The target is a DUF3006 domain-containing protein from unclassified Halobacteriales, possibly one domain of a longer chain. The site comprises a strand near its N terminus, the following loop, parts of two helices and the C-terminal tail. The binder is a 126-residue nanobody, numbered sequentially along its chain. All structures and binding effects described here come from computation rather than experiment.

Target sequence: MVQCWLVERDYGSRNLITLVYATPDGEREHRKEIPVTAIRNGAVTVTAAKAIDETDLTAAADPDRYRQEIERLRDEHEPDDTL

Starting nanobody: QVQLQESGGGLVQAGGSLRLSCAASERSSDISTVGWFRQGPGKEREFAAAIDFILEKTYYADSVKGRFTISRDNDKNTVYLQMNSLKPDDTAVYYCAAASSGGFFWPYHPGSYKYWGQGTQVTVSS

Co-folded model of the target and the binder:
Amino acid sequence: MVQCWLVERDYGSRNLITLVYATPDGEREHRKEIPVTAIRNGAVTVTAAKAIDETDLTAAADPDRYRQEIERLRDEHEPDDTL
Amino acid sequence: QVQLQESGGGLVQAGGSLRLSCAASERSSDISTVGWFRQGPGKEREFAAAIDFILEKTYYADSVKGRFTISRDNDKNTVYLQMNSLKPDDTAVYYCAAASSGGFFWPYHPGSYKYWGQGTQVTVSS
Repeated sequence: MVQCWLVERDYGSRNLITLVYATPDGEREHRKEIPVTAIRNGAVTVTAAKAIDETDLTAAADPDRYRQEIERLRDEHEPDDTL
Repeated sequence: QVQLQESGGGLVQAGGSLRLSCAASERSSDISTVGWFRQGPGKEREFAAAIDFILEKTYYADSVKGRFTISRDNDKNTVYLQMNSLKPDDTAVYYCAAASSGGFFWPYHPGSYKYWGQGTQVTVSS
């Protein structure tokens, strides 16, 4: 399990949201699409960070940008802060 | 290109109320979040409140929770910030800002916002 931070939130459609969590070095990510209604109704809670199994991580799409944003996020948020 | 216009600022006594408005020049499906930021004398610009249209969630800085309420007129391109129980420390230029639906953003972070208004002055006297 690795603590990963929310580095991207993309509303690709009005029905789905893409969430990207990245490792602190920015090198690996977990990318998942979630129905917007699941967040609205509380079935899914979106936190600033979450623990992710290493086997679920893949190479990050934008390592340098993600690393820089994680530095900012860790200064501004507790891991369990919610969106 | 979206243009934002704030209104409703002014001078008010401590304990009073003001309602700020942020009107957008056009409705855009690209805009998912409107936020309010403020900059007091000699201070850095800081987050006050935001409303996410997609998630239907509101966000508040700790310093304004319980006193400020952000809302949206569903039929208009307008977001409101109702400010109650105002204190001298709330004196600032208040800016509205809008974020696009794609890419990287957090409602608290000014770098997440693509469009910015010119600001409206709020002054709270003793």

Each variant is compared with the baseline, the best design up to that point. All mutations are in the binder.

## H109Y

His109, in CDR3, packs against target Arg72 and hydrogen-bonds to it. In the H109Y variant, predicted recognition of the target is intact. Tyrosine keeps the packing without the hydrogen bond, which suggests that the bond is dispensable. The baseline is unchanged.

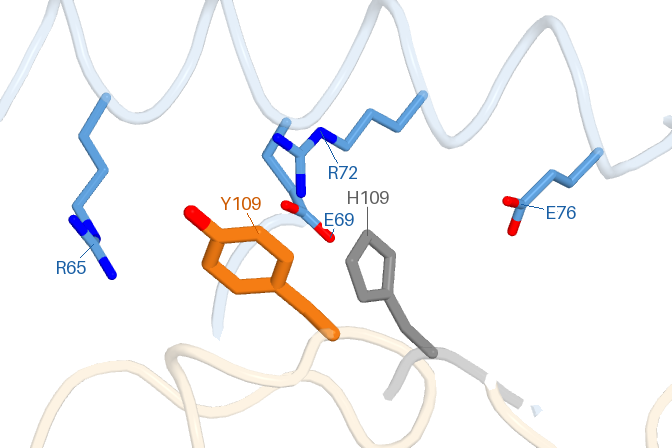
H109Y near target Arg65, Glu69, Arg72 and Glu76, with the old side chain gray, the new one orange and target residues blue. In every panel, a dashed line is a polar contact in that particular model; the description keeps to bonds found in a majority of the models.

## S101N

Ser101, in CDR3, rests on target Tyr11 and pairs with its backbone. In the modelled complex, the S101N variant binds as favorably as the baseline. Asparagine adds a hydrogen bond to target Asp10, and binder Gly103 pairs with the backbone of target Arg9, but neither brings a net gain. Serine stays.

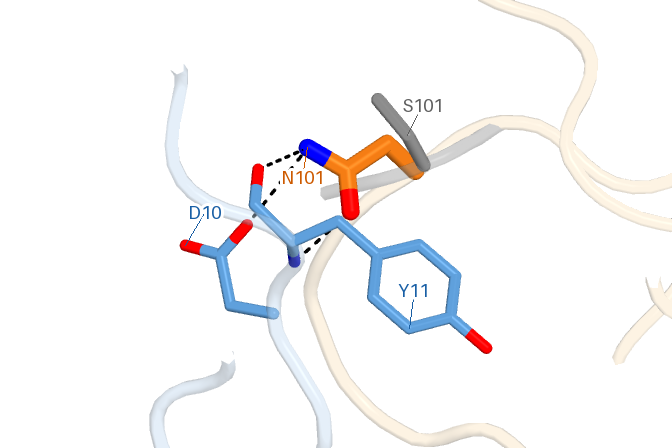
S101N with target Asp10 and Tyr11.

## L55Y/E56D/K57A/Y59N

In CDR2, Leu55 contacts target Tyr11 and Ile39, Glu56 forms a salt bridge with target Arg40, and Lys57 and Tyr59 lie against target Leu83. This mutant is expected to bind far less avidly than the baseline and is dropped. It cannot be placed reliably on the target. Crowding at 55 and shorter side chains at the other positions may each contribute.

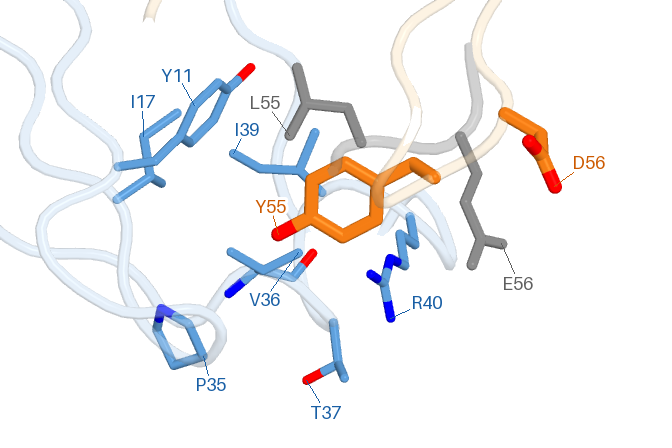
L55Y and E56D, laid onto the earlier design's pose, with target Tyr11, Ile39 and Arg40.

## S32E/S101N/F104Y/Y108M

Ser32, in CDR1, and Ser101 touch target Tyr11. In CDR3, Phe104 contacts target Val7 and Glu69, and Tyr108 contacts target His77. After these mutations, the binder is predicted to bind as before, so the baseline stands. Tyr104 also reaches target Arg72 and Leu73, while Met108 has no lasting contact. Gains and losses may cancel.

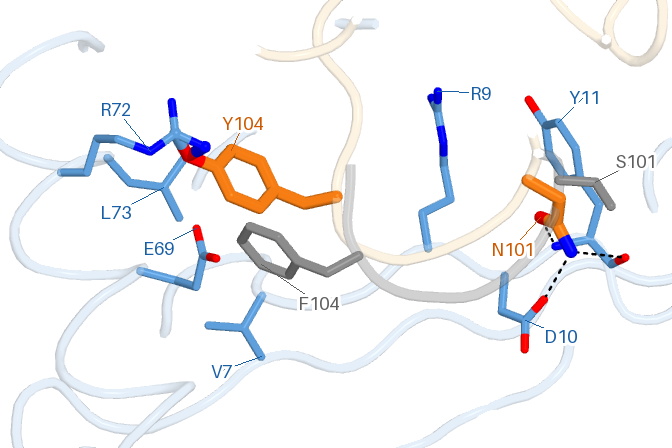
F104Y and S101N with target Val7, Asp10, Tyr11, Glu69, Arg72 and Leu73.

## F105P

Phe105, in CDR3, lies against target Arg9. In the F105P variant, computed recognition is better, and it becomes the baseline. Proline runs along the target strand from Leu6 to Arg9. Binder Gly103 pairs with the Arg9 backbone and binder Trp106 reaches target Thr82, although Phe104 leaves target Val7. The compact, rigid ring probably lets CDR3 settle closer to the strand.

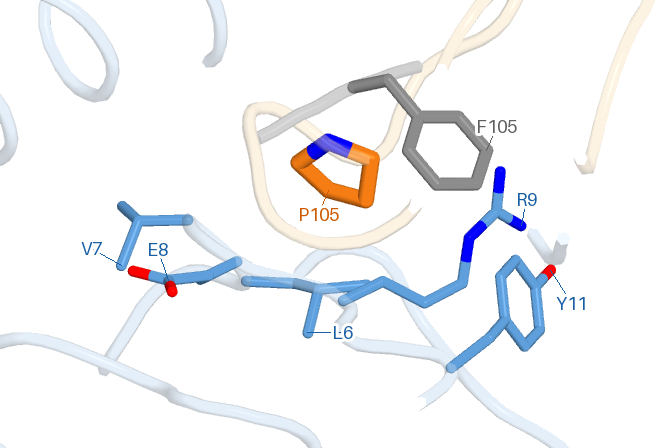
F105P with target Leu6, Val7, Glu8, Arg9 and Tyr11.

## S32A/F53N/G103N/Y108F

Ser32 touches target Tyr11, Phe53 in CDR2 grazes target Arg14 and Arg40, Gly103 pairs with target Arg9, and Tyr108 contacts target His77. The modelled variant binds less favorably than the baseline and is set aside. Ala32 and Phe108 keep their contacts, but Asn103 loses the backbone pairing and Pro105 leaves target Glu8. The loop may need glycine at 103, though that mutation is not tested alone.

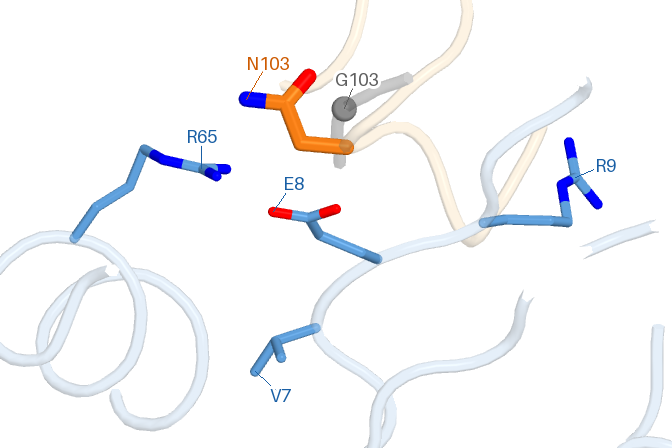
G103N with target Val7, Glu8, Arg9 and Arg65.

## D52L/F53Y/I54T/Y59L

In CDR2, Asp52 forms a salt bridge with target Arg9 and a hydrogen bond with target Tyr11. Phe53 is peripheral, Ile54 contacts target Tyr11, Arg14 and Val36, and Tyr59 contacts target Leu83. The mutant is predicted to bind much less avidly and is discarded. No dependable binding position emerges, plausibly because leucine cannot make the polar bonds of Asp52 and threonine offers less nonpolar surface than Ile54.

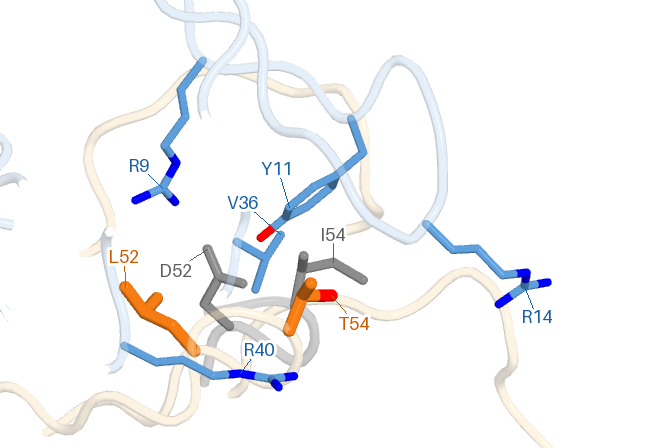
I54T and D52L with target Arg9, Tyr11, Arg14, Val36 and Arg40.

## S101L

Ser101 rests on target Tyr11. After S101L, the binder is expected to bind as before. Leucine packs on the same residue and pairs with its backbone, so the position appears to accept polar and nonpolar side chains alike. The baseline keeps serine.

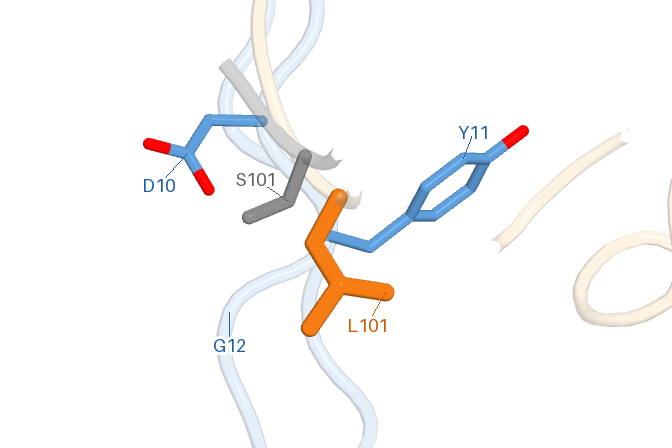
S101L with target Asp10, Tyr11 and Gly12.

## L55Q/E56I

Leu55 sits against target Tyr11 and Ile39, and Glu56 pairs with target Arg40. Predicted recognition is poorer in this variant, which is not kept. Its placement on the target is uncertain. The mutations put a polar group on a nonpolar patch and remove the arginine's charge partner, and either could account for the loss.

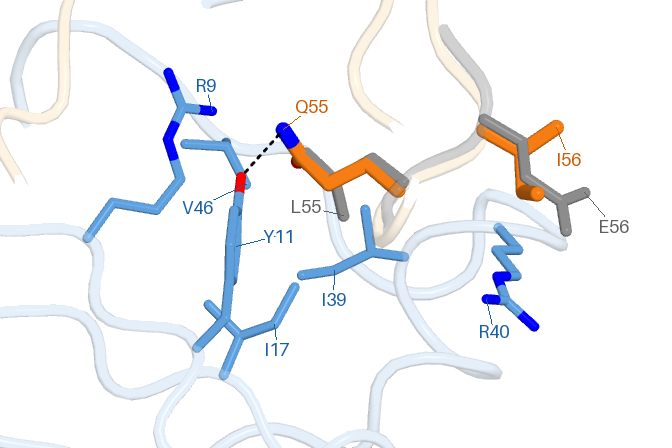
L55Q and E56I with target Tyr11, Ile39 and Arg40.

## G102K

Gly102, in CDR3, only brushes target Arg9 and Asp10. In the modelled complex, the G102K variant binds more favorably and becomes the baseline. Lysine packs against target Asp10, and binder Phe104 regains target Val7. A long, positive side chain probably suits this acidic face of the strand, although no salt bridge appears.

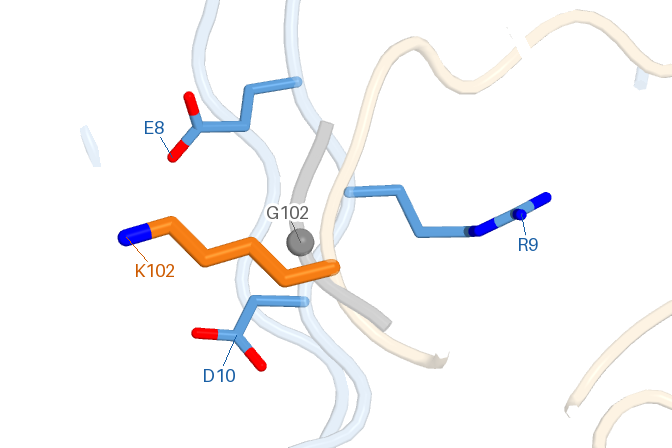
G102K with target Glu8, Arg9 and Asp10.

## S101N/F104P

Ser101 packs and pairs with target Tyr11, while Phe104 contacts target Val7, Glu69 and Leu73. The mutant is expected to bind more avidly, and both mutations are carried forward. The backbones of Asn101 and Pro104 now hydrogen-bond to target Arg9. Binder Trp106 reaches target Asp81 but loses a bond to the backbone of target Leu6. Wrapping the arginine may be worth more than the aromatic packing given up. S101N alone was neutral on an earlier baseline, which hints at a role for position 104 without isolating it.

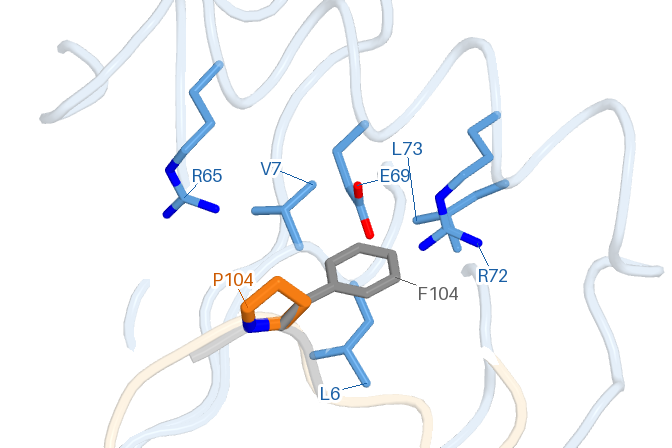
F104P with target Leu6, Val7, Glu69, Arg72 and Leu73.

## F53Y/I54F/N101Q/P105L

Phe53 has no stable contact, and Ile54 touches target Tyr11, Val36 and Arg40. Asn101 bonds to target Arg9 and Tyr11, and Pro105 lines the target strand. After these mutations, the binder is predicted to bind far more loosely, and the baseline is retained. Gln101 loses both bonds, Phe54 leaves target Val36, and Lys102 comes near the like charge of target Arg65. Leu105 reaches more target residues than proline, but the loss of backbone bonding probably matters more.

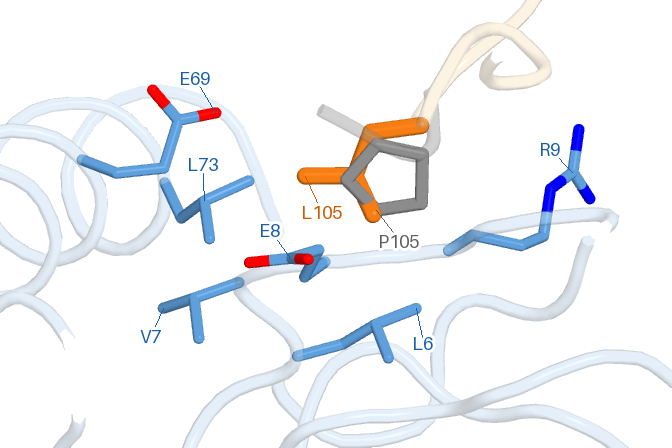
P105L with target Leu6, Val7, Glu8, Arg9, Glu69 and Leu73.

## G111D

Gly111, in CDR3, makes no consistent contact with the target. In the G111D variant, computed recognition is intact. Aspartate forms a salt bridge with target Arg72, but a bridge at the edge of the site may barely repay the cost of displacing water. The baseline does not change.

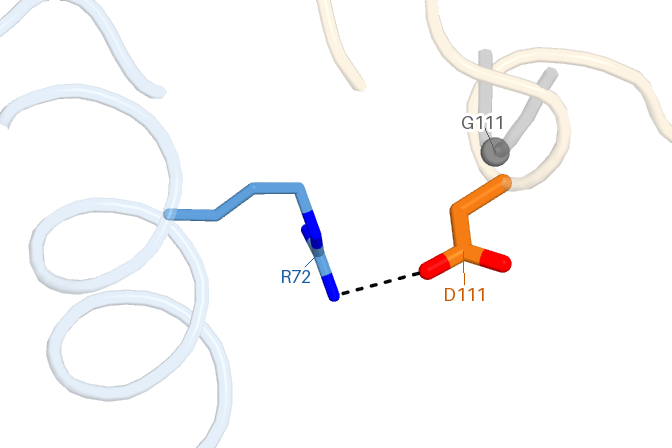
G111D with target Arg72.

## S32T/K102N/P105Y/H109D

Ser32 now hydrogen-bonds to target Arg9, Lys102 contacts target Glu8 and Asp10, Pro105 lines the strand, and His109 engages target Arg72. The modelled variant binds far less favorably and is dropped. Asp109 forms a salt bridge with Arg72, but binder positions 32, 100, 101 and 103 all lose their hydrogen bonds to Arg9. Tyr105 touches only Arg9, as the original phenylalanine did, so a bulky ring may hold the loop off the strand. The other mutations could share the blame.

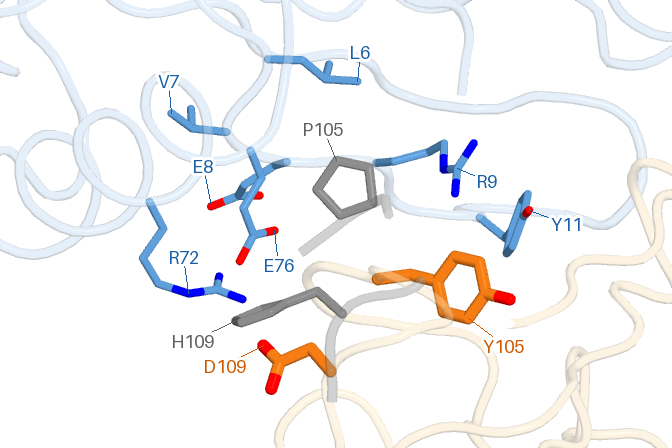
P105Y and H109D with target Leu6, Val7, Glu8, Arg9, Arg72 and Glu76.

## D52N

Asp52 hydrogen-bonds to target Tyr11 and packs against it. The D52N mutant is expected to bind less avidly, so aspartate stays. Asparagine keeps the bond but not the packing, and binder Pro105 leaves target Glu8. The negative charge probably matters, since Asp52 pairs with target Arg9 in several other designs, though not in this baseline.

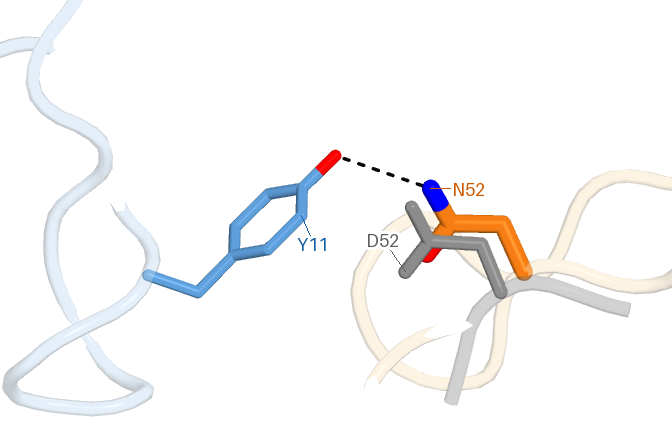
D52N with target Tyr11.

## F53L

Phe53 has no steady partner on the target. After F53L, the binder is predicted to bind as before, and the baseline stands. Leucine likewise stays clear of the target, which probably explains the tolerance. Binder Asn101 loses its bond to target Arg9 without evident cost.

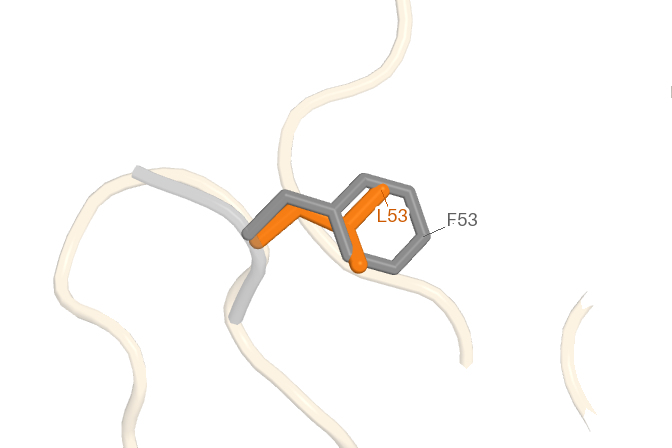
F53L, with no target residue close enough to be drawn.

## F53L/P104E/H109Y/G111D

Phe53 and Gly111 make no lasting contacts, the Pro104 backbone bonds to target Arg9, and His109 engages target Arg72. Predicted recognition is better in this variant, and all four mutations are adopted. Glu104 keeps the backbone bond and, like Asp111, forms a salt bridge with Arg72, despite lying near the like charge of target Glu69. Tyr109 packs against target Arg72 and Glu76 and hydrogen-bonds to target His77. F53L, H109Y and G111D were each neutral alone, so the gain may come from P104E or from several residues enclosing Arg72 together.

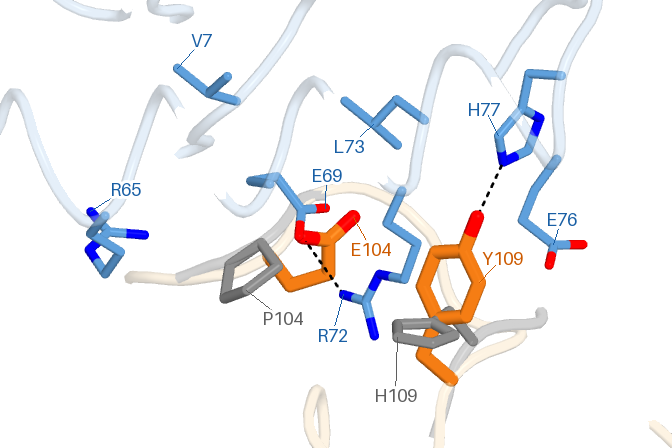
H109Y and P104E with target Glu69, Arg72, Glu76 and His77.

## The resulting design

This last variant is the best overall. It carries F53L/S101N/G102K/F104E/F105P/H109Y/G111D relative to the starting nanobody and is predicted to bind far better, with a confidently modelled interface.

Final sequence: QVQLQESGGGLVQAGGSLRLSCAASERSSDISTVGWFRQGPGKEREFAAAIDLILEKTYYADSVKGRFTISRDNDKNTVYLQMNSLKPDDTAVYYCAAASNKGEPWPYYPDSYKYWGQGTQVTVSS

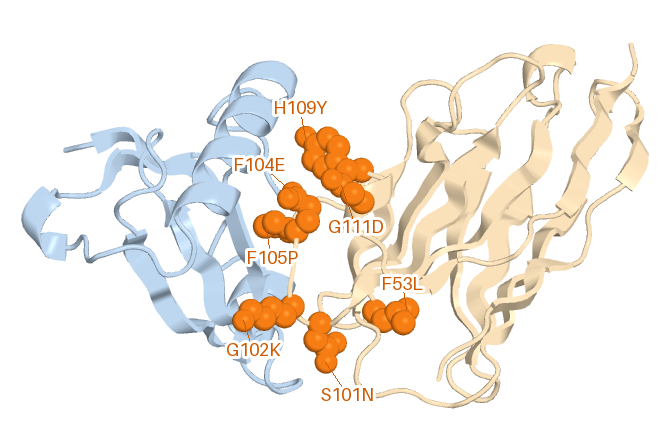
The whole final complex, with the target pale blue, the binder pale orange and side chains that differ from the start as orange spheres.

The predictions favor a CDR3 that lies close along the target strand and hydrogen-bonds to target Arg9 and Tyr11 through its backbone. Binder Pro105 and Lys102, which faces the acidic side of the strand, each help as single mutations, and Gly103 appears worth keeping. Binder Trp106 covers the target's tail in the final design, although it is never varied. Around target Arg72, the predictions favor acids at binder positions 104 and 111 together with tyrosine at 109, whereas the salt bridge from 111 alone adds nothing clear.

In CDR2, they favor the original chemistry: aspartate at 52, aliphatic residues at 54 and 55 against target Tyr11, Val36 and Ile39, glutamate at 56 for target Arg40, and Lys57 and Tyr59 against target Leu83. Apart from Asp52, this evidence comes from combined mutations. Binder positions 53 and 101 allow some variation. The changes to avoid are neutralizing Asp52, replacing several CDR2 contact residues at once, placing an aromatic ring at 105, and trading the hydrogen bonds around target Arg9 for contacts elsewhere.